Substitutions in a nanobody designed against a YceI-like protein

The target was a lipid/polyisoprenoid-binding YceI-like domain-containing protein, with the sequence: MFKTLAIAGLSLSSVVMSNAAHADWQLVNDKSQLSFVSIKKDAIAEAHHFTNIEGKLSERGTFSVNVDLTSAETLIPIRNERLTQFVFEAAKFPSAILTADLSAQLNTIKQPGQYVLKDLEAELDFHGNKKPLKINVLVSSAENGDLSVSSFSPVIVNSEDFGVTEGVKKLQQLAGLPSVATAVPVTFALTLKKQ

The starting nanobody, numbered sequentially along its chain like the target, was: QVQLQESGGGLVQAGESLRLSCAASGGTLSRYIMGWFRQAPGKEREFVASITWSGGITYAMDFVKGRFTISRDNSKNTLYLQMNSLKPEDTAVYYCAALRFSSSALYESNYDYWGQGTQVTVSS

A model of the two together, with the target as the first chain:
């Protein structure tokens, strides 16, 4: 009686992630952006983004965003390559994946309107490290069922939490910079089309 | 639907080289991370090397580093594994695989498409 539930829970999680047969939302890549900010020389901030992201929200409330780390765009091709190779190690760790369980919020955010979700529990899987995060998002729900999800405040990613500090130092060294910040602000504006 | 087919395996002497190819059909390999795995007799399938969709970034396990080189030619929809200085321990069936989105290229369960495998046998 007491052992059956654990096995069923694992099976359901796998099936839900691979099966999009129900009314789901899918991220529209060319109407979405995830940006991150680098700071060099203590005071020079630059915003960058990824050109290839995907995302889904299932009818059961499972939310995921997949970031193709090879798609980093900094407008400097050698910097894109150095980020991908030395910071992300993208041949080994090709995607950053954020997941969240929105089952408690889903019936509310499906109604037309705007909703601030503070301290939403999420998990970021990045560079071989899975870490919990709390994120603040604004969800706008349109009459046609489409959603937009934007950062209500920036998400701060600390390089040390994800084992990328050495990669950032390598990037700094190769660029001949006296400093590069290891805490990285991230913002996003995501369009999710009702399927 | 991407389909993968390896070729170029065979029997070689220790110290010799082989080049494996993996041709894709039914779709393009662009936007896929590509990997090589191998399975020796009586052992589990293990990761060997991976390469980004642009071909500029690679990763290889230490047991083949410096001897094996992964490469790809997206215009030919083909993945390669150049295997130099082959050892009897390299005897295995070699598989290519394609991965679209995952946090790790190291685990076979993360790959979406698989080839049928090609046998490499290295005699002493």

All structures and binding outcomes here are predictions from modeled interfaces, not measurements.

The first candidate carried I57->L/L106->E. In the binder, I57 of CDR2 had rested against target T84 and Q85, and L106 of CDR3 against target K92. Relative to the starting design, the first incumbent, predicted affinity was lowered. L57 traded Q85 for A90 and A91, and E106 formed a salt bridge with K92, but binder S50 and W53 lost their hydrogen bonds to the target. The charge pair apparently did not compensate, though neither substitution was isolated here.

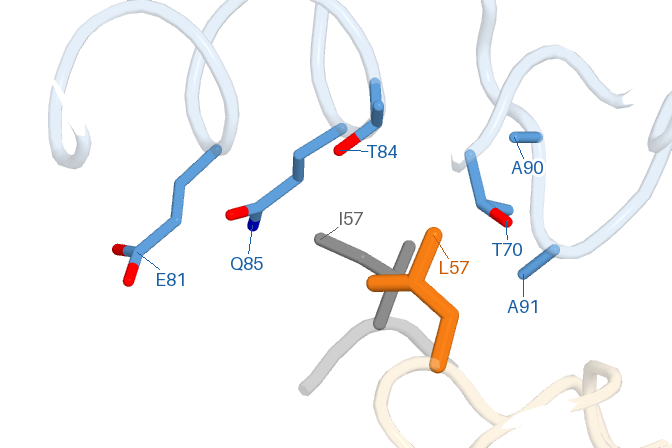
I57->L near target T84, Q85, A90 and A91, with the old side chain gray, the new one orange and target residues blue. In every panel, a dashed line is a polar contact in that particular model; a bond that most other predictions lack is treated as absent in the text.

S103->R replaced a CDR3 serine that had hydrogen-bonded to target D125. With this substitution, engagement was expected to be severely impaired. R103 formed a salt bridge with D125 and touched I97, but also approached target K130. Repulsion from that lysine may have outweighed the new pairing.

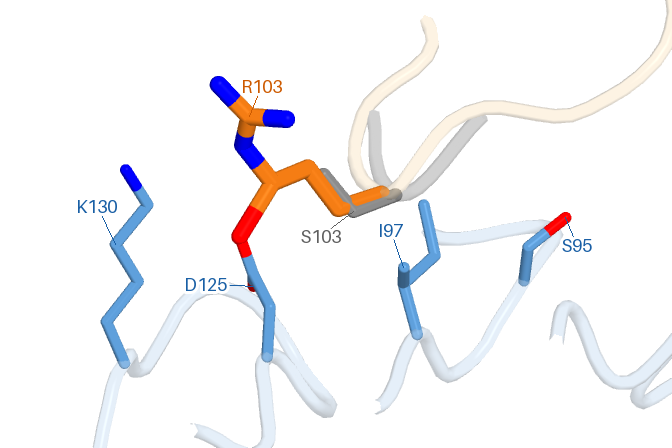
S103->R with target I97, D125 and K130.

In T52->I/A105->V, T52 of CDR2 had contacted target T70, A90 and A91, while A105 of CDR3 had lain against K92 and P94, with a backbone hydrogen bond to K92. The binder was predicted to hold on more loosely than the incumbent. V105 kept the alanine's contacts, but I52 retained only T70, and the S50 and W53 hydrogen bonds disappeared. The larger isoleucine may have fitted poorly beside the target's A90–A91 loop.

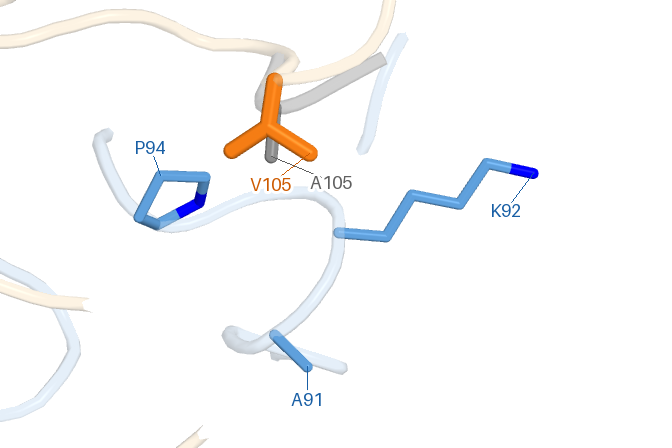
A105->V with target A91, K92 and P94.

L106->E was next assessed alone, replacing the leucine beside target K92. The binder was computed to underperform the incumbent by a wide margin. The salt bridge formed again, and the S50 and W53 hydrogen bonds were again lost. Nonpolar contact with the lysine's hydrocarbon stem was probably worth more than an exposed charge pair. The smaller loss in the first candidate suggested that I57->L had offset some of the cost.

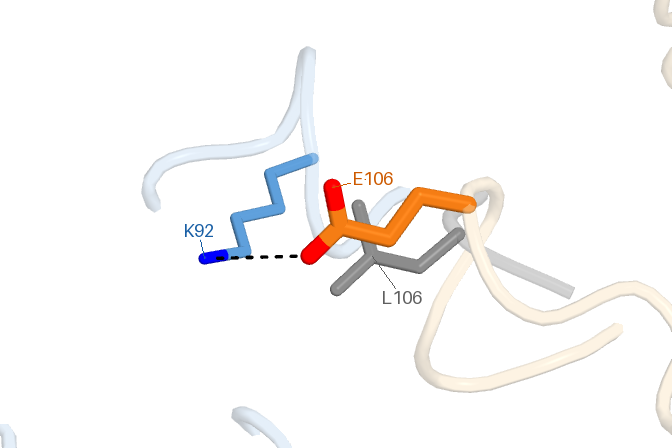
L106->E beside target K92.

G56->K/S102->R altered a CDR2 glycine with no persistent target contact and a CDR3 serine whose backbone had hydrogen-bonded to target S95. The modeled complex was far less stable. The binder could not be placed reliably, so no new contacts could be read. A long arginine might have crowded the close backbone pairing, but the lysine could also have contributed.

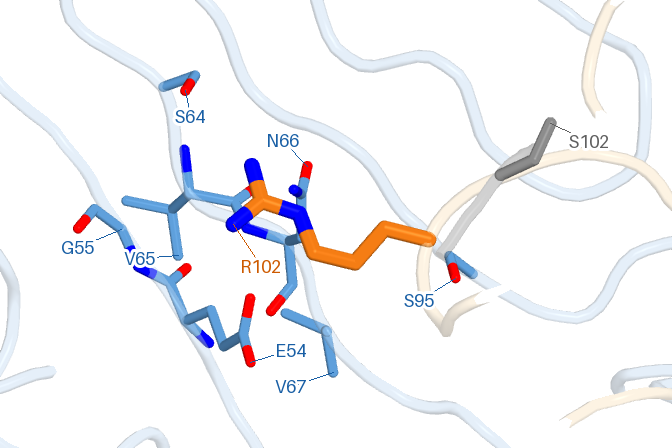
S102->R laid onto the earlier design's pose, near target E54, N66, V67 and S95.

T58->A/S104->K changed two peripheral residues: T58 of CDR2 had grazed target A91, and S104 of CDR3 had grazed K92 and P94. Predicted affinity fell sharply relative to the incumbent. A58 remained marginal, and K104 reached target G128. These contacts did not explain so large a loss.

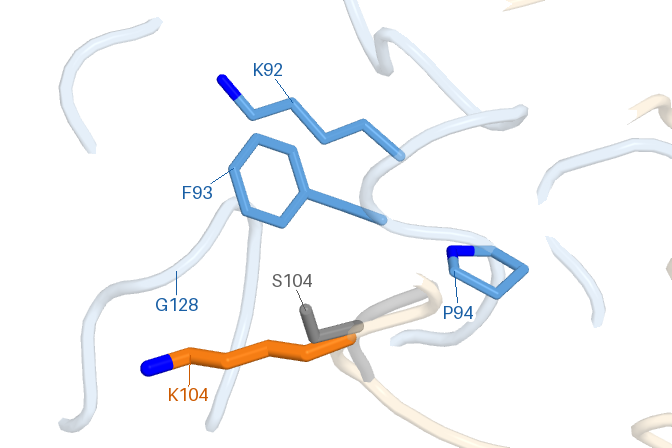
S104->K with target K92, P94 and G128.

S50->T modified the CDR2 serine that had hydrogen-bonded to the backbone of target A91. Engagement was expected to be greatly weakened. T50 only brushed A91, while binder W53 lost its bond to T70 and A105 its side contact with K92. The added methyl group probably kept the hydroxyl from its bonding position.

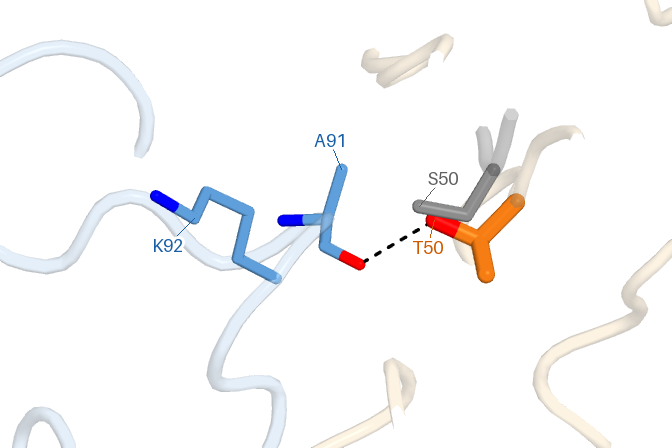
S50->T with target A91 and K92.

S102->F placed an aromatic ring on the residue whose backbone had paired with target S95. The binder was predicted to hold on much more loosely than the incumbent. No dependable binding arrangement emerged. With only one residue changed, the result suggested that position 102 had little room for bulk.

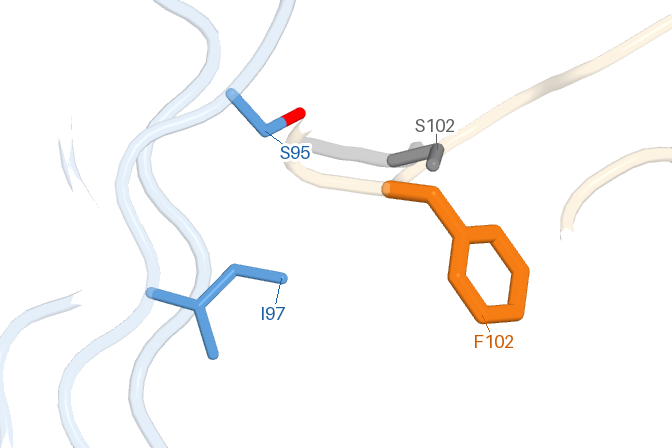
S102->F near target S95 and I97.

S102->T/L106->I made conservative changes to the binder residues facing target S95 and K92, respectively. In the prediction, this candidate fell far short of the incumbent. T102 kept the backbone bonds and added P94, and I106 still met K92, but CDR2 lost its contacts from T52 to A91, W53's hydrogen bond to T70 and I57's contact with Q85. Branching next to the backbone, at either position, may have shifted the binder.

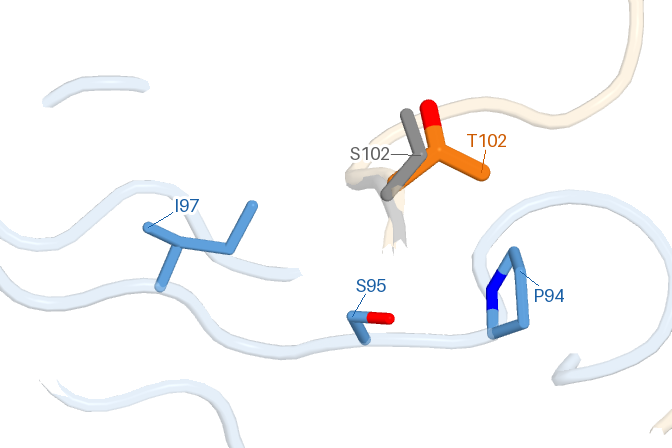
S102->T with target P94, S95 and I97.

S50->G removed the side chain that had bonded to the backbone of target A91. The complex was computed to be much less stable. G50 made no lasting contact, and binder T52 also lost A91. Together with the threonine result, this pointed to a need for a small, precisely placed hydroxyl.

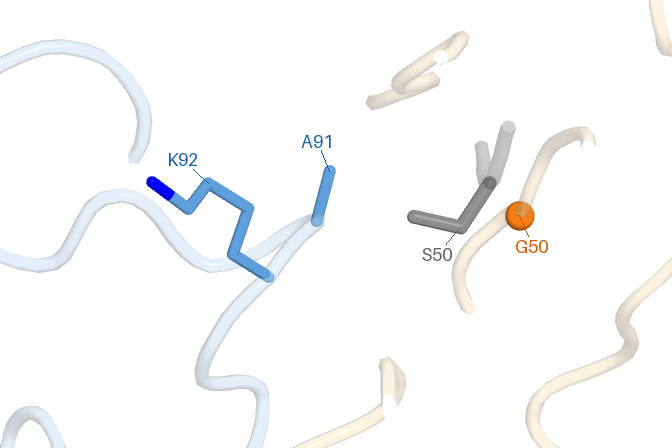
S50->G with target A91 and K92.

W53->H/T58->L changed two CDR2 residues: W53 had touched and hydrogen-bonded to target T70, and T58 had skimmed A91. Predicted affinity dropped far below the incumbent's. H53 preserved both interactions with T70. L58 settled against A91 and K92, which binder Y59 no longer reached. Displacement of the tyrosine was a plausible cause, although the smaller ring at 53 could not be excluded.

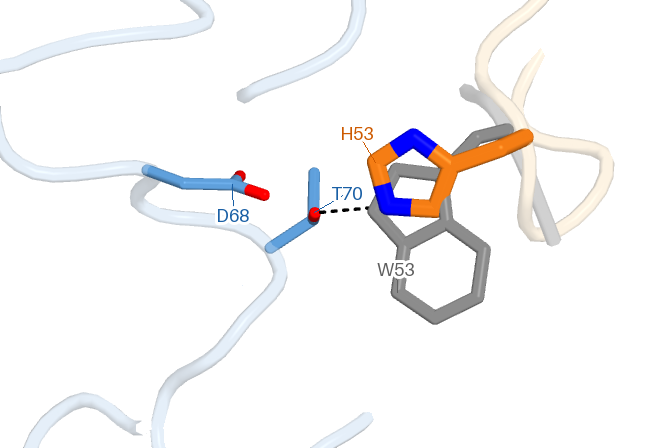
W53->H with target D68 and T70.

In F101->R/S103->G, F101 of CDR3 had covered target E54, N66 and D68, and S103 had bonded to D125. Engagement was expected to be heavily impaired. R101 found no steady partner despite the nearby acids, G103 only grazed P94 and I97, and binder S102 lost its bonds to S95. Removing both flanking contacts probably loosened this stretch of CDR3.

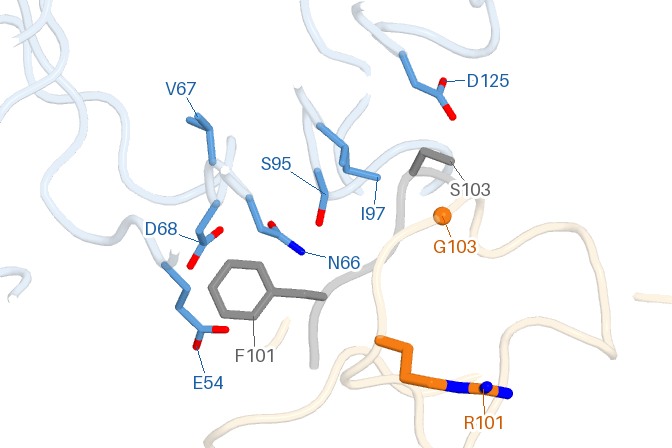
F101->R/S103->G with target E54, N66, D68, S95, I97 and D125.

I57->L/S102->A replaced the isoleucine against target T84 and Q85 and the serine paired with S95. The binder was predicted to hold on more tightly, and this candidate became the incumbent, carrying both substitutions forward. L57 kept T84 and Q85 while adding A90 and A91. A102 retained the backbone bonds, which therefore needed no serine hydroxyl, although binder A105 lost P94. Leucine's wider nonpolar contact may have helped, consistent with the first candidate, but the gain could not be assigned to either substitution alone.

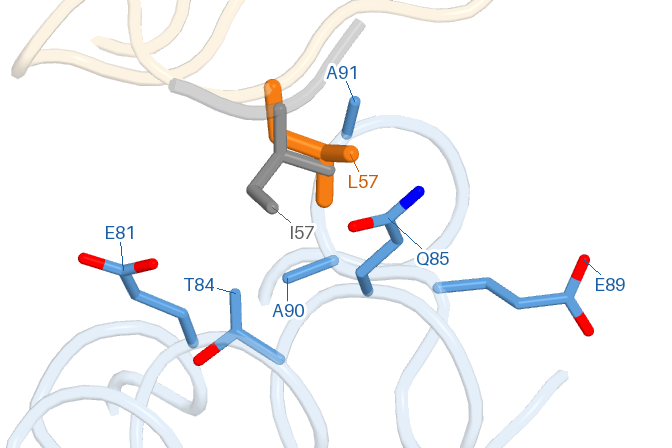
I57->L with target T84, Q85, A90 and A91.

S50->R put a long, charged side chain in place of the serine bonded to target A91. The binder was computed to perform far below the new incumbent, and its position on the target was uncertain. Arginine was presumably too large for a site where even threonine had been unfavorable.

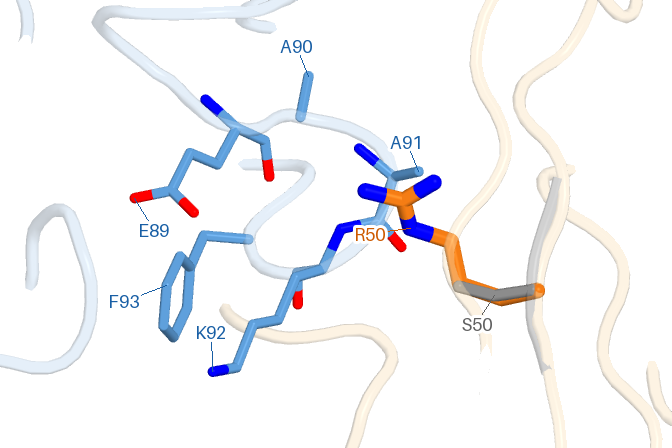
S50->R laid onto the earlier design's pose, beside target residues E89 to F93.

A105->V was assessed alone, at the alanine that had touched target K92 and bonded to its backbone. The modeled complex was about as stable as before, and the incumbent was kept. V105 preserved those interactions and reached P94, and binder W53 and F101 gained contacts, possibly balancing the lost S50 and W53 hydrogen bonds. This hinted that T52->I had caused the earlier loss, although the backgrounds differed.

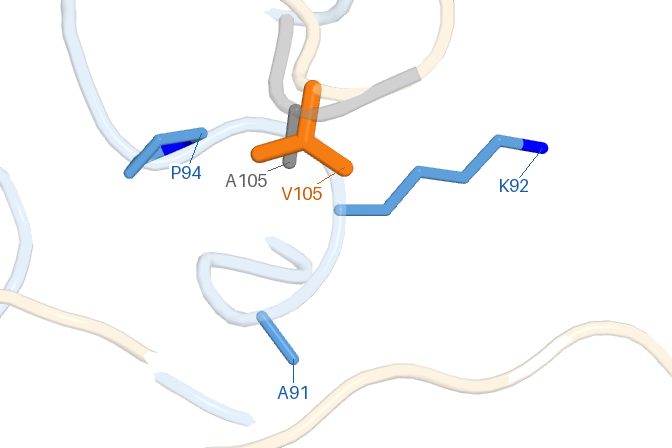
A105->V with target A91, K92 and P94.

F101->D exchanged the ring lying over target E54, N66 and D68 for a short acid. Relative to the incumbent, predicted affinity was reduced. D101 hydrogen-bonded to N66 but sat close to the like-charged E54. Repulsion and the loss of the ring's broad surface probably outweighed the new bond.

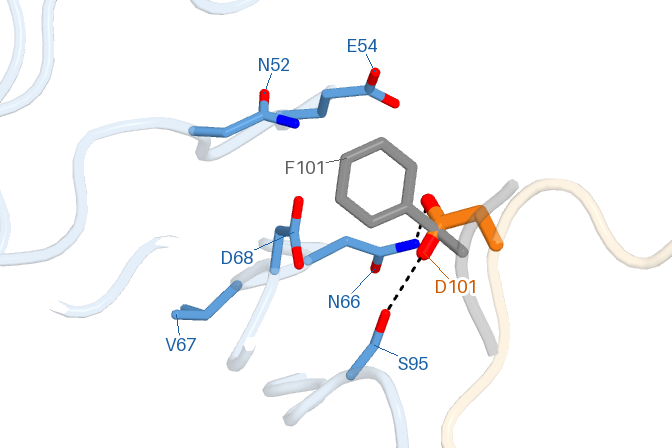
F101->D with target E54, N66 and D68.

F101->Y/L106->Q made the residues facing target E54, N66 and D68 and target K92, respectively, more polar. Engagement was expected to suffer greatly. Y101 kept E54 and N66 but lost D68, Q106 scarcely reached K92, and several CDR2 contacts disappeared. The result fitted a preference for leucine at 106, but the tyrosine's share was unresolved.

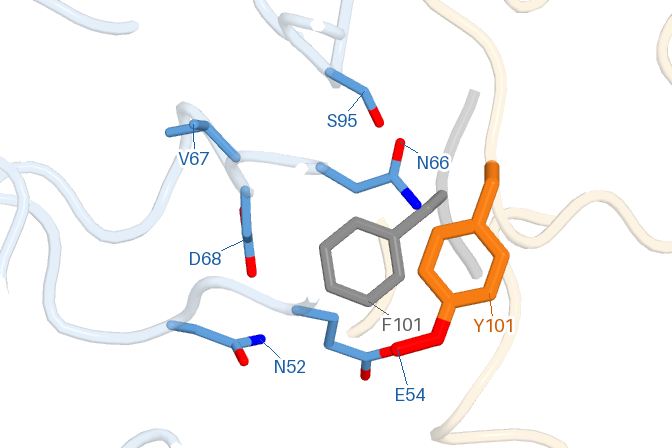
F101->Y with target E54, N66 and D68.

G55->T added a side chain to a CDR2 glycine that had made no regular target contact. The binder was predicted to hold on more tightly than the incumbent, and the substitution was retained. T55 only brushed target T84, but binder R31 gained contact with N52 and binder T52 with A90, while W53 lost its bond to T70. The benefit was probably indirect, perhaps from stiffening or repositioning the loop.

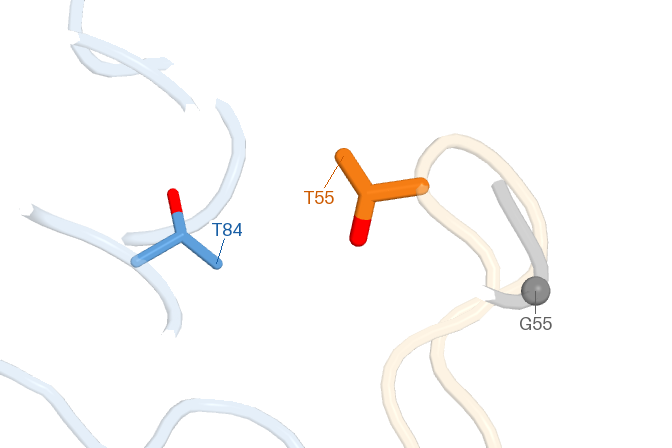
G55->T near target T84, with the old binder laid onto the new pose.

The best design overall carried G55->T/I57->L/S102->A. It had a confidently modeled interface and was predicted to bind better than the starting design. Its sequence was: QVQLQESGGGLVQAGESLRLSCAASGGTLSRYIMGWFRQAPGKEREFVASITWSTGLTYAMDFVKGRFTISRDNSKNTLYLQMNSLKPEDTAVYYCAALRFASSALYESNYDYWGQGTQVTVSS

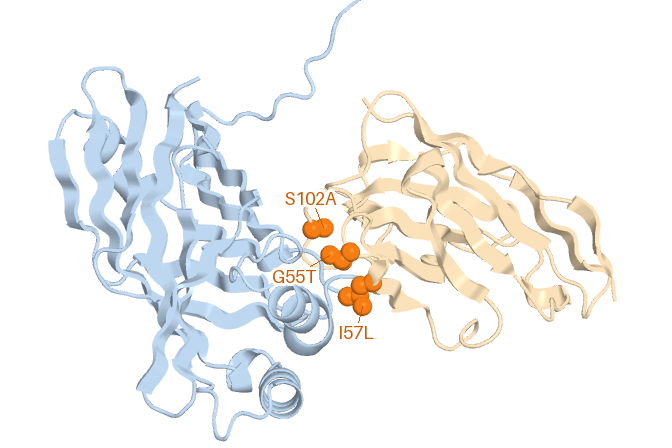
The final complex, with the target pale blue, the binder pale orange and side chains differing from the start as orange spheres.

The predictions favored a binder that fitted closely around the target's A90–S95 stretch. In CDR2, this meant serine at 50 to bond to the A91 backbone, threonine at 52 against T70, A90 and A91, and Y59 against A91 and K92. Leucine at 57 bridged to the helical T84 and Q85, with threonine preferred to glycine at 55. In CDR3, the favored residues were phenylalanine at 101 over E54, N66, V67 and D68, a small unbranched residue at 102 for backbone pairing with S95, and serine at 103 for D125. Alanine or valine at 105 and leucine at 106 suited K92. Binder I33 and L99 also contacted P94, and R31 bonded to N52, but these positions were not varied.

The predictions disfavored replacing S50, adding bulk at 102, placing charge at 101 and making 106 polar. The salt bridges introduced to target K92 and D125 both accompanied weaker predicted binding, whereas the hydrogen bond from binder W53 to T70 appeared dispensable. Overall, the models favored intact backbone hydrogen bonds and snug, uncharged side chains over added charge pairs.